Side-chain swaps in a minibinder against RNA 2',3'-cyclic phosphodiesterase

The target is a bacterial RNA 2',3'-cyclic phosphodiesterase.

Target sequence: MRTFIAIDLDESLKTALETLTGEFRPLAGSVRWVGKTGMHLTLKFLGEISETDAVRVSSALEEVAPRHRVFALVLEGTGAFPPGRSDPRVLWVGVVPGPPLLALQEDVEREMEKLGFEREKRRFHPHLTLGRVKFPSRLDLLVQELEKHRAEKFGEMSVRKFTFFQSTLKPSGAEYTVLKELGLA

Starting binder sequence: RRINPEDPRDLERLKREVRRHAKSLTDAYAFLEAYFRRLGQAEEVDALPDDFFDEIDQIFFGADER

This is the structural model for those sequences.
Amino acid sequence: MRTFIAIDLDESLKTALETLTGEFRPLAGSVRWVGKTGMHLTLKFLGEISETDAVRVSSALEEVAPRHRVFALVLEGTGAFPPGRSDPRVLWVGVVPGPPLLALQEDVEREMEKLGFEREKRRFHPHLTLGRVKFPSRLDLLVQELEKHRAEKFGEMSVRKFTFFQSTLKPSGAEYTVLKELGLA
Amino acid sequence: RRINPEDPRDLERLKREVRRHAKSLTDAYAFLEAYFRRLGQAEEVDALPDDFFDEIDQIFFGADER
């Protein structure tokens, strides 16, 4: 089963992001915009794992959660990747890398490494994808609009839990099944 | 060999190929497009799940794209 560990956004923040992408939609026809079901901040990708490993992961995450208190997740700034170009491939909103978020992500990496999952080599750069460009194109107006919002706060939520998800691709798109919800202290 | 986007093992194999051949996000997207085109699956790139692309983006996100 294909799996990952993430913070699911609350409904009000998902609606705020849909409103934001609604402002961008007229500026580009070549973008596939991420829907509400895809609006999570992933802490770690585990890839394809066995059901036995999924049980081991769930048990380990039950030990992680009580070590972390409820904290605020803040969305701030929009951008495009690669940066500084008029032909981007990924459109994103930033997540402020506050100490509680970084501590949770590091603890997840450490505990998953004990189970045999390699640590991610790159530093954690929390962000949420708003959309992906389907084919290379010039998106000057969209890039200009994203730049106007590069320091704008789009909202925040209290993080009270994180979730162990299974990803299944269906004909209608990706379907995410909750394997475990883990409440913070 | 064809890629089945619904098969997690095919997605893991595809991820390994991207890590091996790409040095930037631009390279990764170009590699995916070329790979599927060679397999006669050009339309299937858009069928890849969002979490697969999220993983690819995370691998290459950063200043090394400048």
């Amino acid at each position: 089963m294909r799996t990952f560990i993430a913070i699911d956004l609350d409904e009000s923040l998902k609606t705020a992001l849909e409103t934001l992408t609604g402002e961008f939609r007229p500026l580009a026809g070549s973008v596939r915009w991420v829907g509400k079901t895809g609006m999570h901040l992933t802490l770690k990708f585990l890839g394809e794992i066995s059901e036995t490993d999924a049980v081991r992961v769930s048990s380990a995450l039950e030990e992680v959660a009580p070590r972390h208190r409820v904290f605020a997740l803040v969305l701030e700034g929009t951008g495009a990747f690669p940066p500084g170009r008029s032909d981007p491939r990924v459109l994103w909103v930033g997540v402020v890398p506050g100490p509680p978020l970084l501590a949770l992500q590091e603890d997840v990496e450490r505990e998953m490494e004990k189970l045999g999952f390699e640590r991610e080599k790159r530093r954690f750069h929390p962000h949420l994808t708003l959309g992906r460009v389907k084919f290379p194109s010039r998106l000057d107006l969209l890039v200009q609009e994203l730049e106007k919002h590069r320091a704008e706060k789009f909202g925040e939520m209290s993080v009270r839990k994180f979730t162990f998800f299974q990803s299944t691709l269906k004909p209608s798109g990706a379907e995410y099944t909750v394997l475990k919800e883990l409440g913070l202290a | 060999r064809r890629i089945n986007p619904e098969d997690p093992r095919d997605l893991e194999r595809l991820k390994r190929e991207v890590r091996r051949h790409a040095k930037s996000l631009t390279d990764a997207y170009a590699f995916l497009e070329a790979y599927f085109r060679r397999l006669g699956q050009a339309e299937e790139v858009d069928a890849l799940p969002d979490d697969f692309f999220d993983e690819i983006d995370q691998i290459f996100f950063g200043a090394d794209e400048r």

The structures and binding effects described here may be plausible, but all are computed rather than measured.

The first variant combines L11R in the binder's first helix with E33M in its second. L11 grazes the target's R2, and E33 forms a salt bridge with the target's R89. Predicted affinity is lower than for the starting design, which remains the incumbent. The new arginine puts a positive charge beside R2, while methionine only brushes R89. Repulsion is a plausible cause, though the swaps are not tested separately.

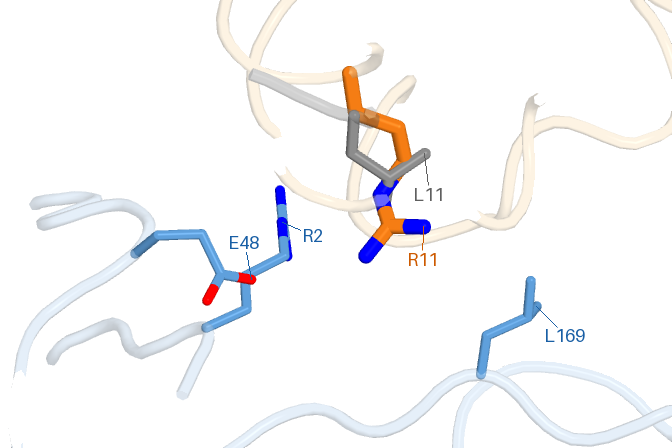
L11R near target R2, E48 and L169, with the old side chain gray, the new one orange and target residues blue. Only one of the repeated predictions is pictured each time, with dashes for its possible hydrogen bonds; a bond that most other predictions lack is treated as absent in the text.

Next come E6D and E55R. E6, in a loop, rests on target L169; E55, in helix 4, pairs with target R2 and lies against F45. This variant is predicted to bind worse. The shorter aspartate hardly reaches L169, and R55 keeps the F45 contact but loses the salt bridge. Reversing a charge next to a target arginine probably contributes.

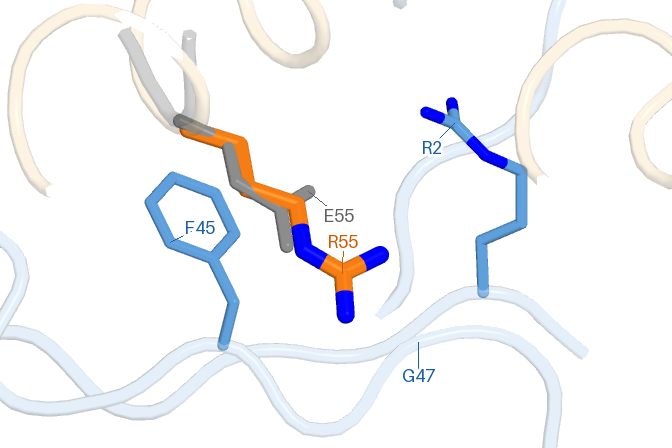
E55R with target R2, F45 and G47.

E6Y alone puts an aromatic ring in place of the glutamate on target L169. Predicted binding is essentially unchanged, and the incumbent stays. Tyrosine settles against target K170 and P171 instead, apparently trading one contact for others of similar worth.

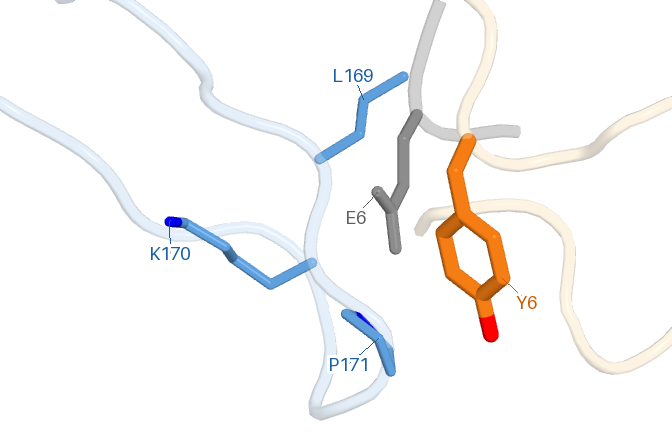
E6Y with target L169, K170 and P171.

E55I replaces the glutamate that meets target R2 and F45, while E65Q changes a loop residue with no steady partner. The pair is inferior by the score. Isoleucine still covers F45, and Q65 skims target W92. The likely cost is the salt bridge to R2, which a hydrocarbon side chain cannot make.

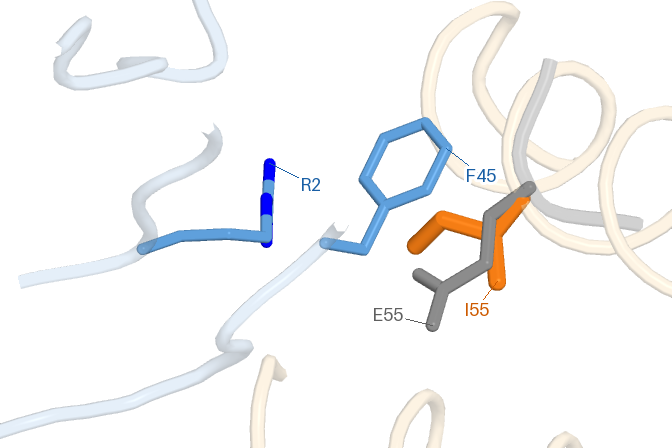
E55I with target R2 and F45.

F52N and D57V both fall in helix 4, where F52 grazes target R2 and D57 sits against target V90 while pairing with R132. Predicted binding is far weaker. The binder cannot be placed with confidence, so there are no new contacts to read. Losing the carboxylate beside R132 could be responsible, as could introducing residues that favor a helix poorly.

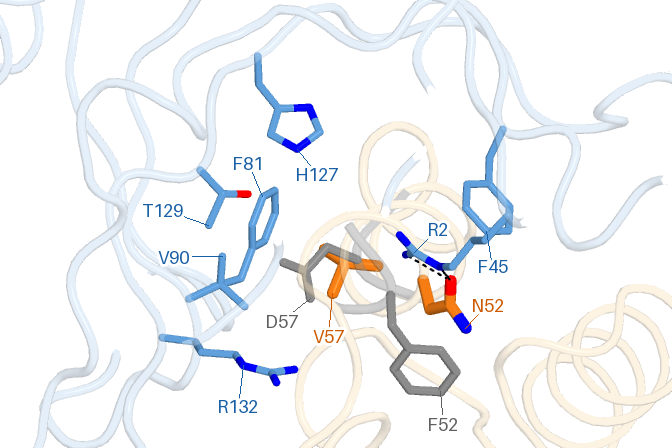
D57V and F52N with target R2, F45, F81, V90, H127, T129 and R132.

At the start of helix 4, D50V removes an aspartate that bridges to target R32 and R132. Predicted affinity is lower. Valine makes only glancing contact with R132, and elsewhere binder R19 comes close to the like-charged target R122. A nonpolar side chain with no way to hydrogen-bond probably suits this arginine-lined spot badly.

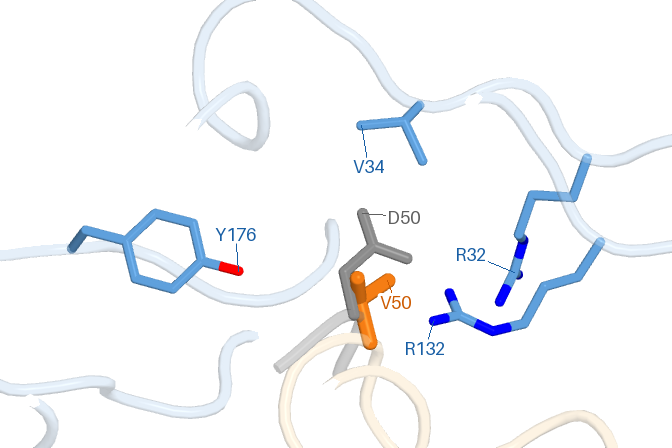
D50V with target R32, V34, R132 and Y176.

Another variant joins E6D, at the contact with target L169, to Y29M in helix 2, where the tyrosine lies across target R89 and V90. It is predicted to bind worse. D6 scarcely meets L169, and M29 retains R89 but lets go of V90. Thinner packing at either site could explain the result.

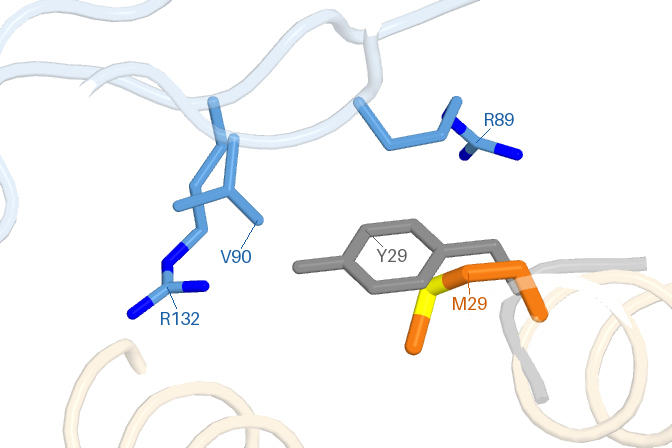
Y29M with target R89, V90 and R132.

F60V shrinks a helix 4 residue that only brushes target F81 and R122. The result is inferior by the score. Valine has no steady contact with the target. Such light contacts hardly explain the loss, so the ring may also support the binder's own packing.

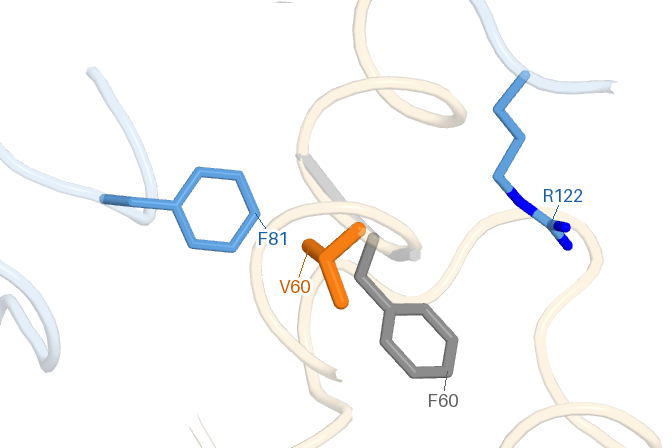
F60V with target F81 and R122.

D51E is paired with F60R, which replaces that same ring. D51, in helix 4, forms a salt bridge with target R2, nestles against F4 and Y176, and hydrogen-bonds to S167 and Y176. Predicted affinity is far lower, and no reliable binding pose emerges. An extra methylene may spoil the aspartate's close fit, or R60 may be repelled by target R122.

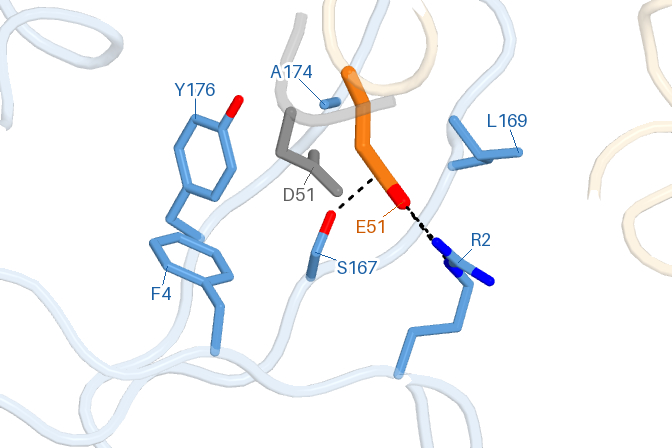
D51E with target R2, F4, S167, L169, A174 and Y176.

F52D puts an acid where phenylalanine grazes target R2. The variant is about level by the score and is not kept. D52 gains a salt bridge to R2, but binder D51 loses its own, and binder K15 ends up near that arginine. The bridge seems simply to have changed hands.

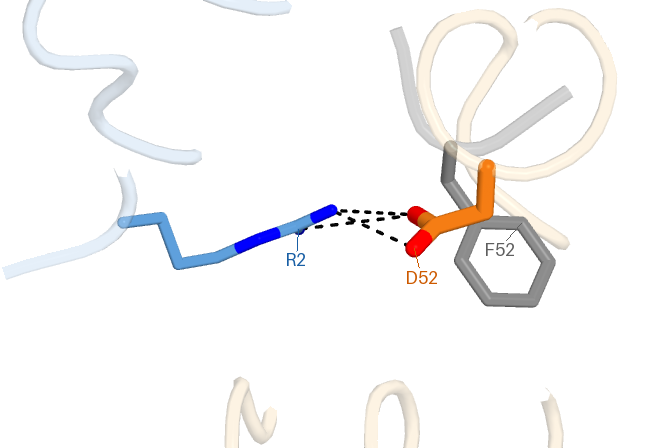
F52D with target R2.

L11V and L25D alter a leucine lightly touching target R2 and another, in helix 2, resting on target F81. Predicted binding is weaker. V11 loses steady contact, while D25 stays against F81, where a carboxylate is probably a poor partner for the ring. Binder D50 also loses its bridge to target R132, and binder D51 its packing against target Y176, so the cost may be spread.

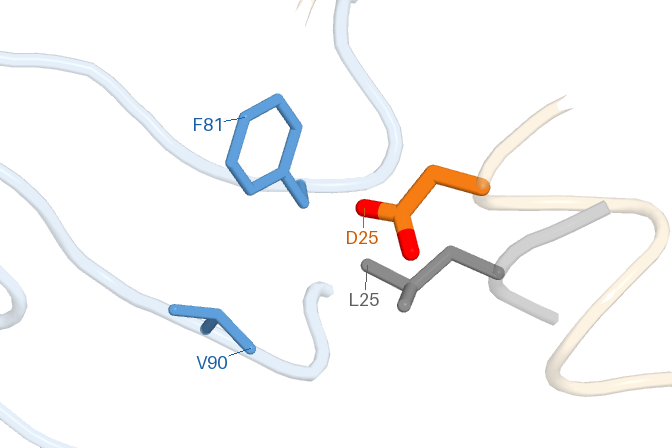
L25D with target F81 and V90.

In the loop after helix 4, F61I replaces a ring that lies against target W92, H125 and H127. This variant is predicted to bind better and becomes the incumbent. Isoleucine keeps H125 and picks up target F81, while binder Y29 now reaches target R132. A compact hydrophobic side chain may let the binder seat more comfortably.

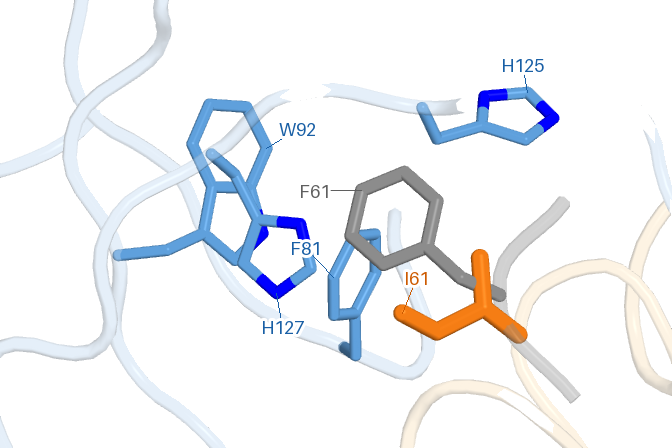
F61I with target F81, W92, H125 and H127.

On that background come E55V and E65F. E55 engages target R2 and F45, and E65 now leans on target P83. Predicted binding is much weaker. V55 holds only F45, and although F65 finds target F81 and H125, binder E12 loses its grip on target E48 and binder D51 slips off target F4. The missing acid at 55 is again a suspect.

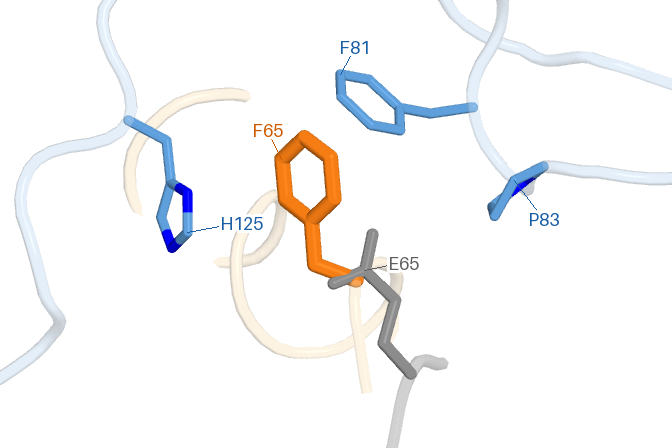
E65F with target F81, P83 and H125.

E33R reverses the charge paired with target R89, and F53M changes a helix 4 residue lying on target R132. Predicted affinity is higher, and both swaps are carried forward. R33 hydrogen-bonds to the backbone of target K134 and rests against F135, while M53 stays on R132. Backbone hydrogen bonds also appear from binder D46 to target R32 and from binder D51 to target Y176. These gains may outweigh the lost salt bridge, though neither swap can be credited alone.

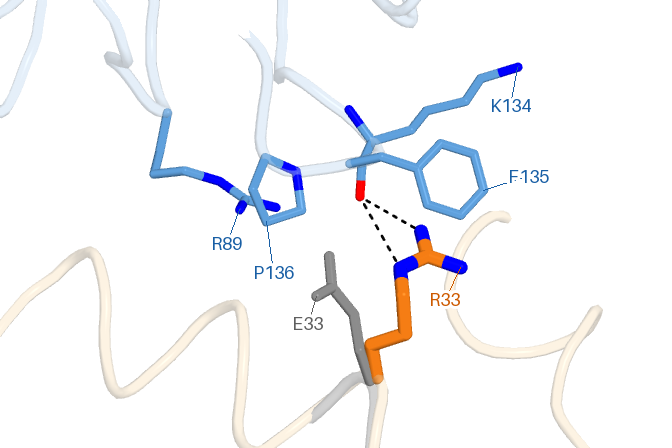
E33R with target R89, K134, F135 and P136.

D50P and D51M replace the neighboring aspartates of helix 4. The first contacts target R32, V34 and R132, the second target R2, F4, S167 and Y176. The variant is far inferior by the score, and its placement on the target is uncertain. Stripping both carboxylates probably dismantles the polar network here, and proline may alter the backbone too.

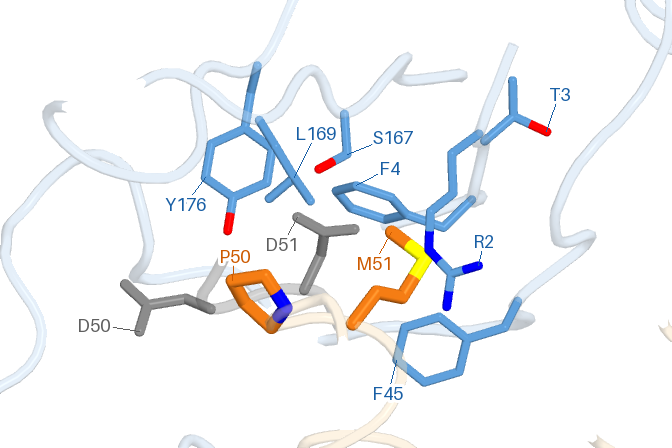
D51M and D50P with target R2, T3, F4, F45, S167, L169 and Y176.

Y29F takes the hydroxyl from a tyrosine that now covers target R89, V90 and R132 and hydrogen-bonds to R132. Alongside it, A63L enlarges a loop residue that skims target R122. Together they are predicted to bind worse. L63 makes fuller contact with R122, but F29 retains only R89, and the contacts of binder R33 with target F135 and binder D46 with target R32 lapse. The hydroxyl may help position helix 2.

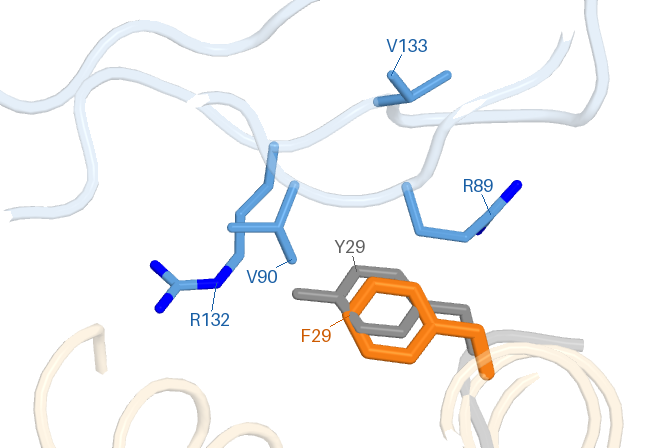
Y29F with target R89, V90, R132 and V133.

P5A changes a loop proline sitting on target L169, and E55Y changes the glutamate at target R2 and F45. Predicted affinity is much lower. Alanine hardly reaches L169, and tyrosine keeps only F45. R2 also loses its contact with binder P8 and its salt bridge with binder E12, which suggests that the whole patch loosens.

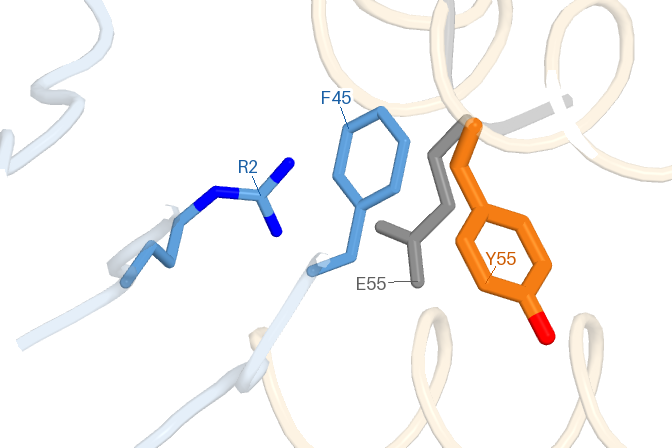
E55Y with target R2 and F45.

E6G removes the side chain resting on target L169, and D50S shortens the one that meets target R32, V34 and R132. Predicted binding is stronger, making this the incumbent. G6 just grazes L169, and S50 hydrogen-bonds to R132 in place of the salt bridges. Binder P8 gains contact with target M1, and binder D51 adds a backbone hydrogen bond to target R2. Smaller residues may permit a closer fit, but their separate effects are unknown.

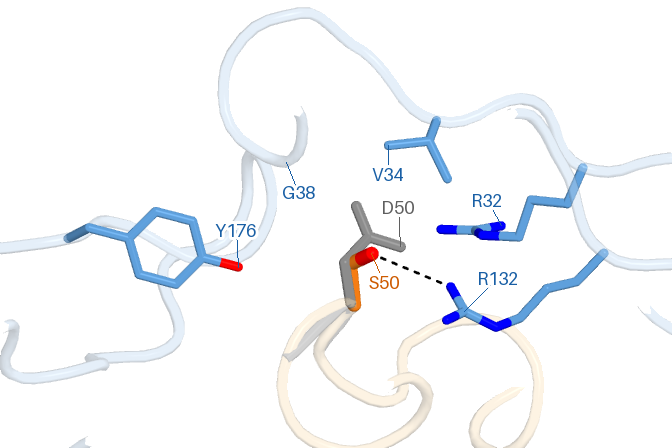
D50S with target R32, V34, G38, R132 and Y176.

That variant is the best overall. It carries E6G, E33R, D50S, F53M and F61I, has a confidently modelled interface, and is predicted to bind far better than the starting design.

Final sequence: RRINPGDPRDLERLKREVRRHAKSLTDAYAFLRAYFRRLGQAEEVDALPSDFMDEIDQIFIGADER

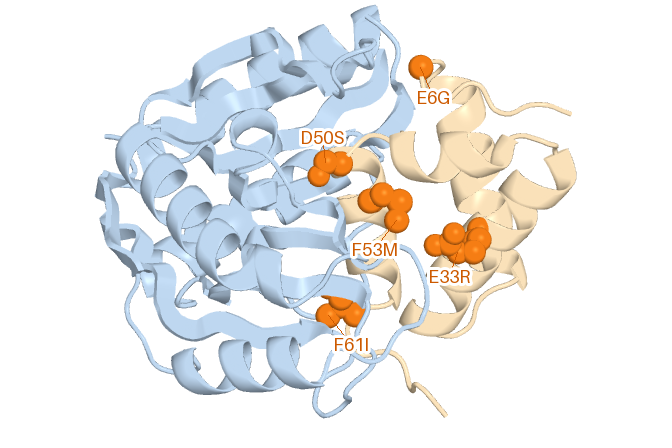
The final complex, with the target pale blue, the binder pale orange and side chains that differ from the start as orange spheres.

The predictions favor a binder that lays an acidic helix 4 across this arginine-rich surface. Binder D51 and E55 pair with target R2, and binder D54 and D57 with target R132, while D51 also fits against target F4, S167 and Y176. Every variant altering 51, 55 or 57 is predicted to bind worse, though each carries a second swap, and 54 is untested. Placement seems to matter more than net charge: an extra acid at 52 adds nothing, position 50 accepts a small polar serine, and arginine at 33 can reach the target backbone at K134, the last two seen only alongside other swaps.

Around target F81, the predictions favor hydrophobic binder residues: leucine at 25, phenylalanine over valine at 60, and isoleucine over phenylalanine at 61, the only gain traced to a single swap. Tyrosine appears to suit 29, offering both packing and a hydrogen bond, while position 6 looks tolerant. They argue against valine at 50, an acid against target F81, a new positive charge beside target R2, and giving up the carboxylate at 55 for packing alone.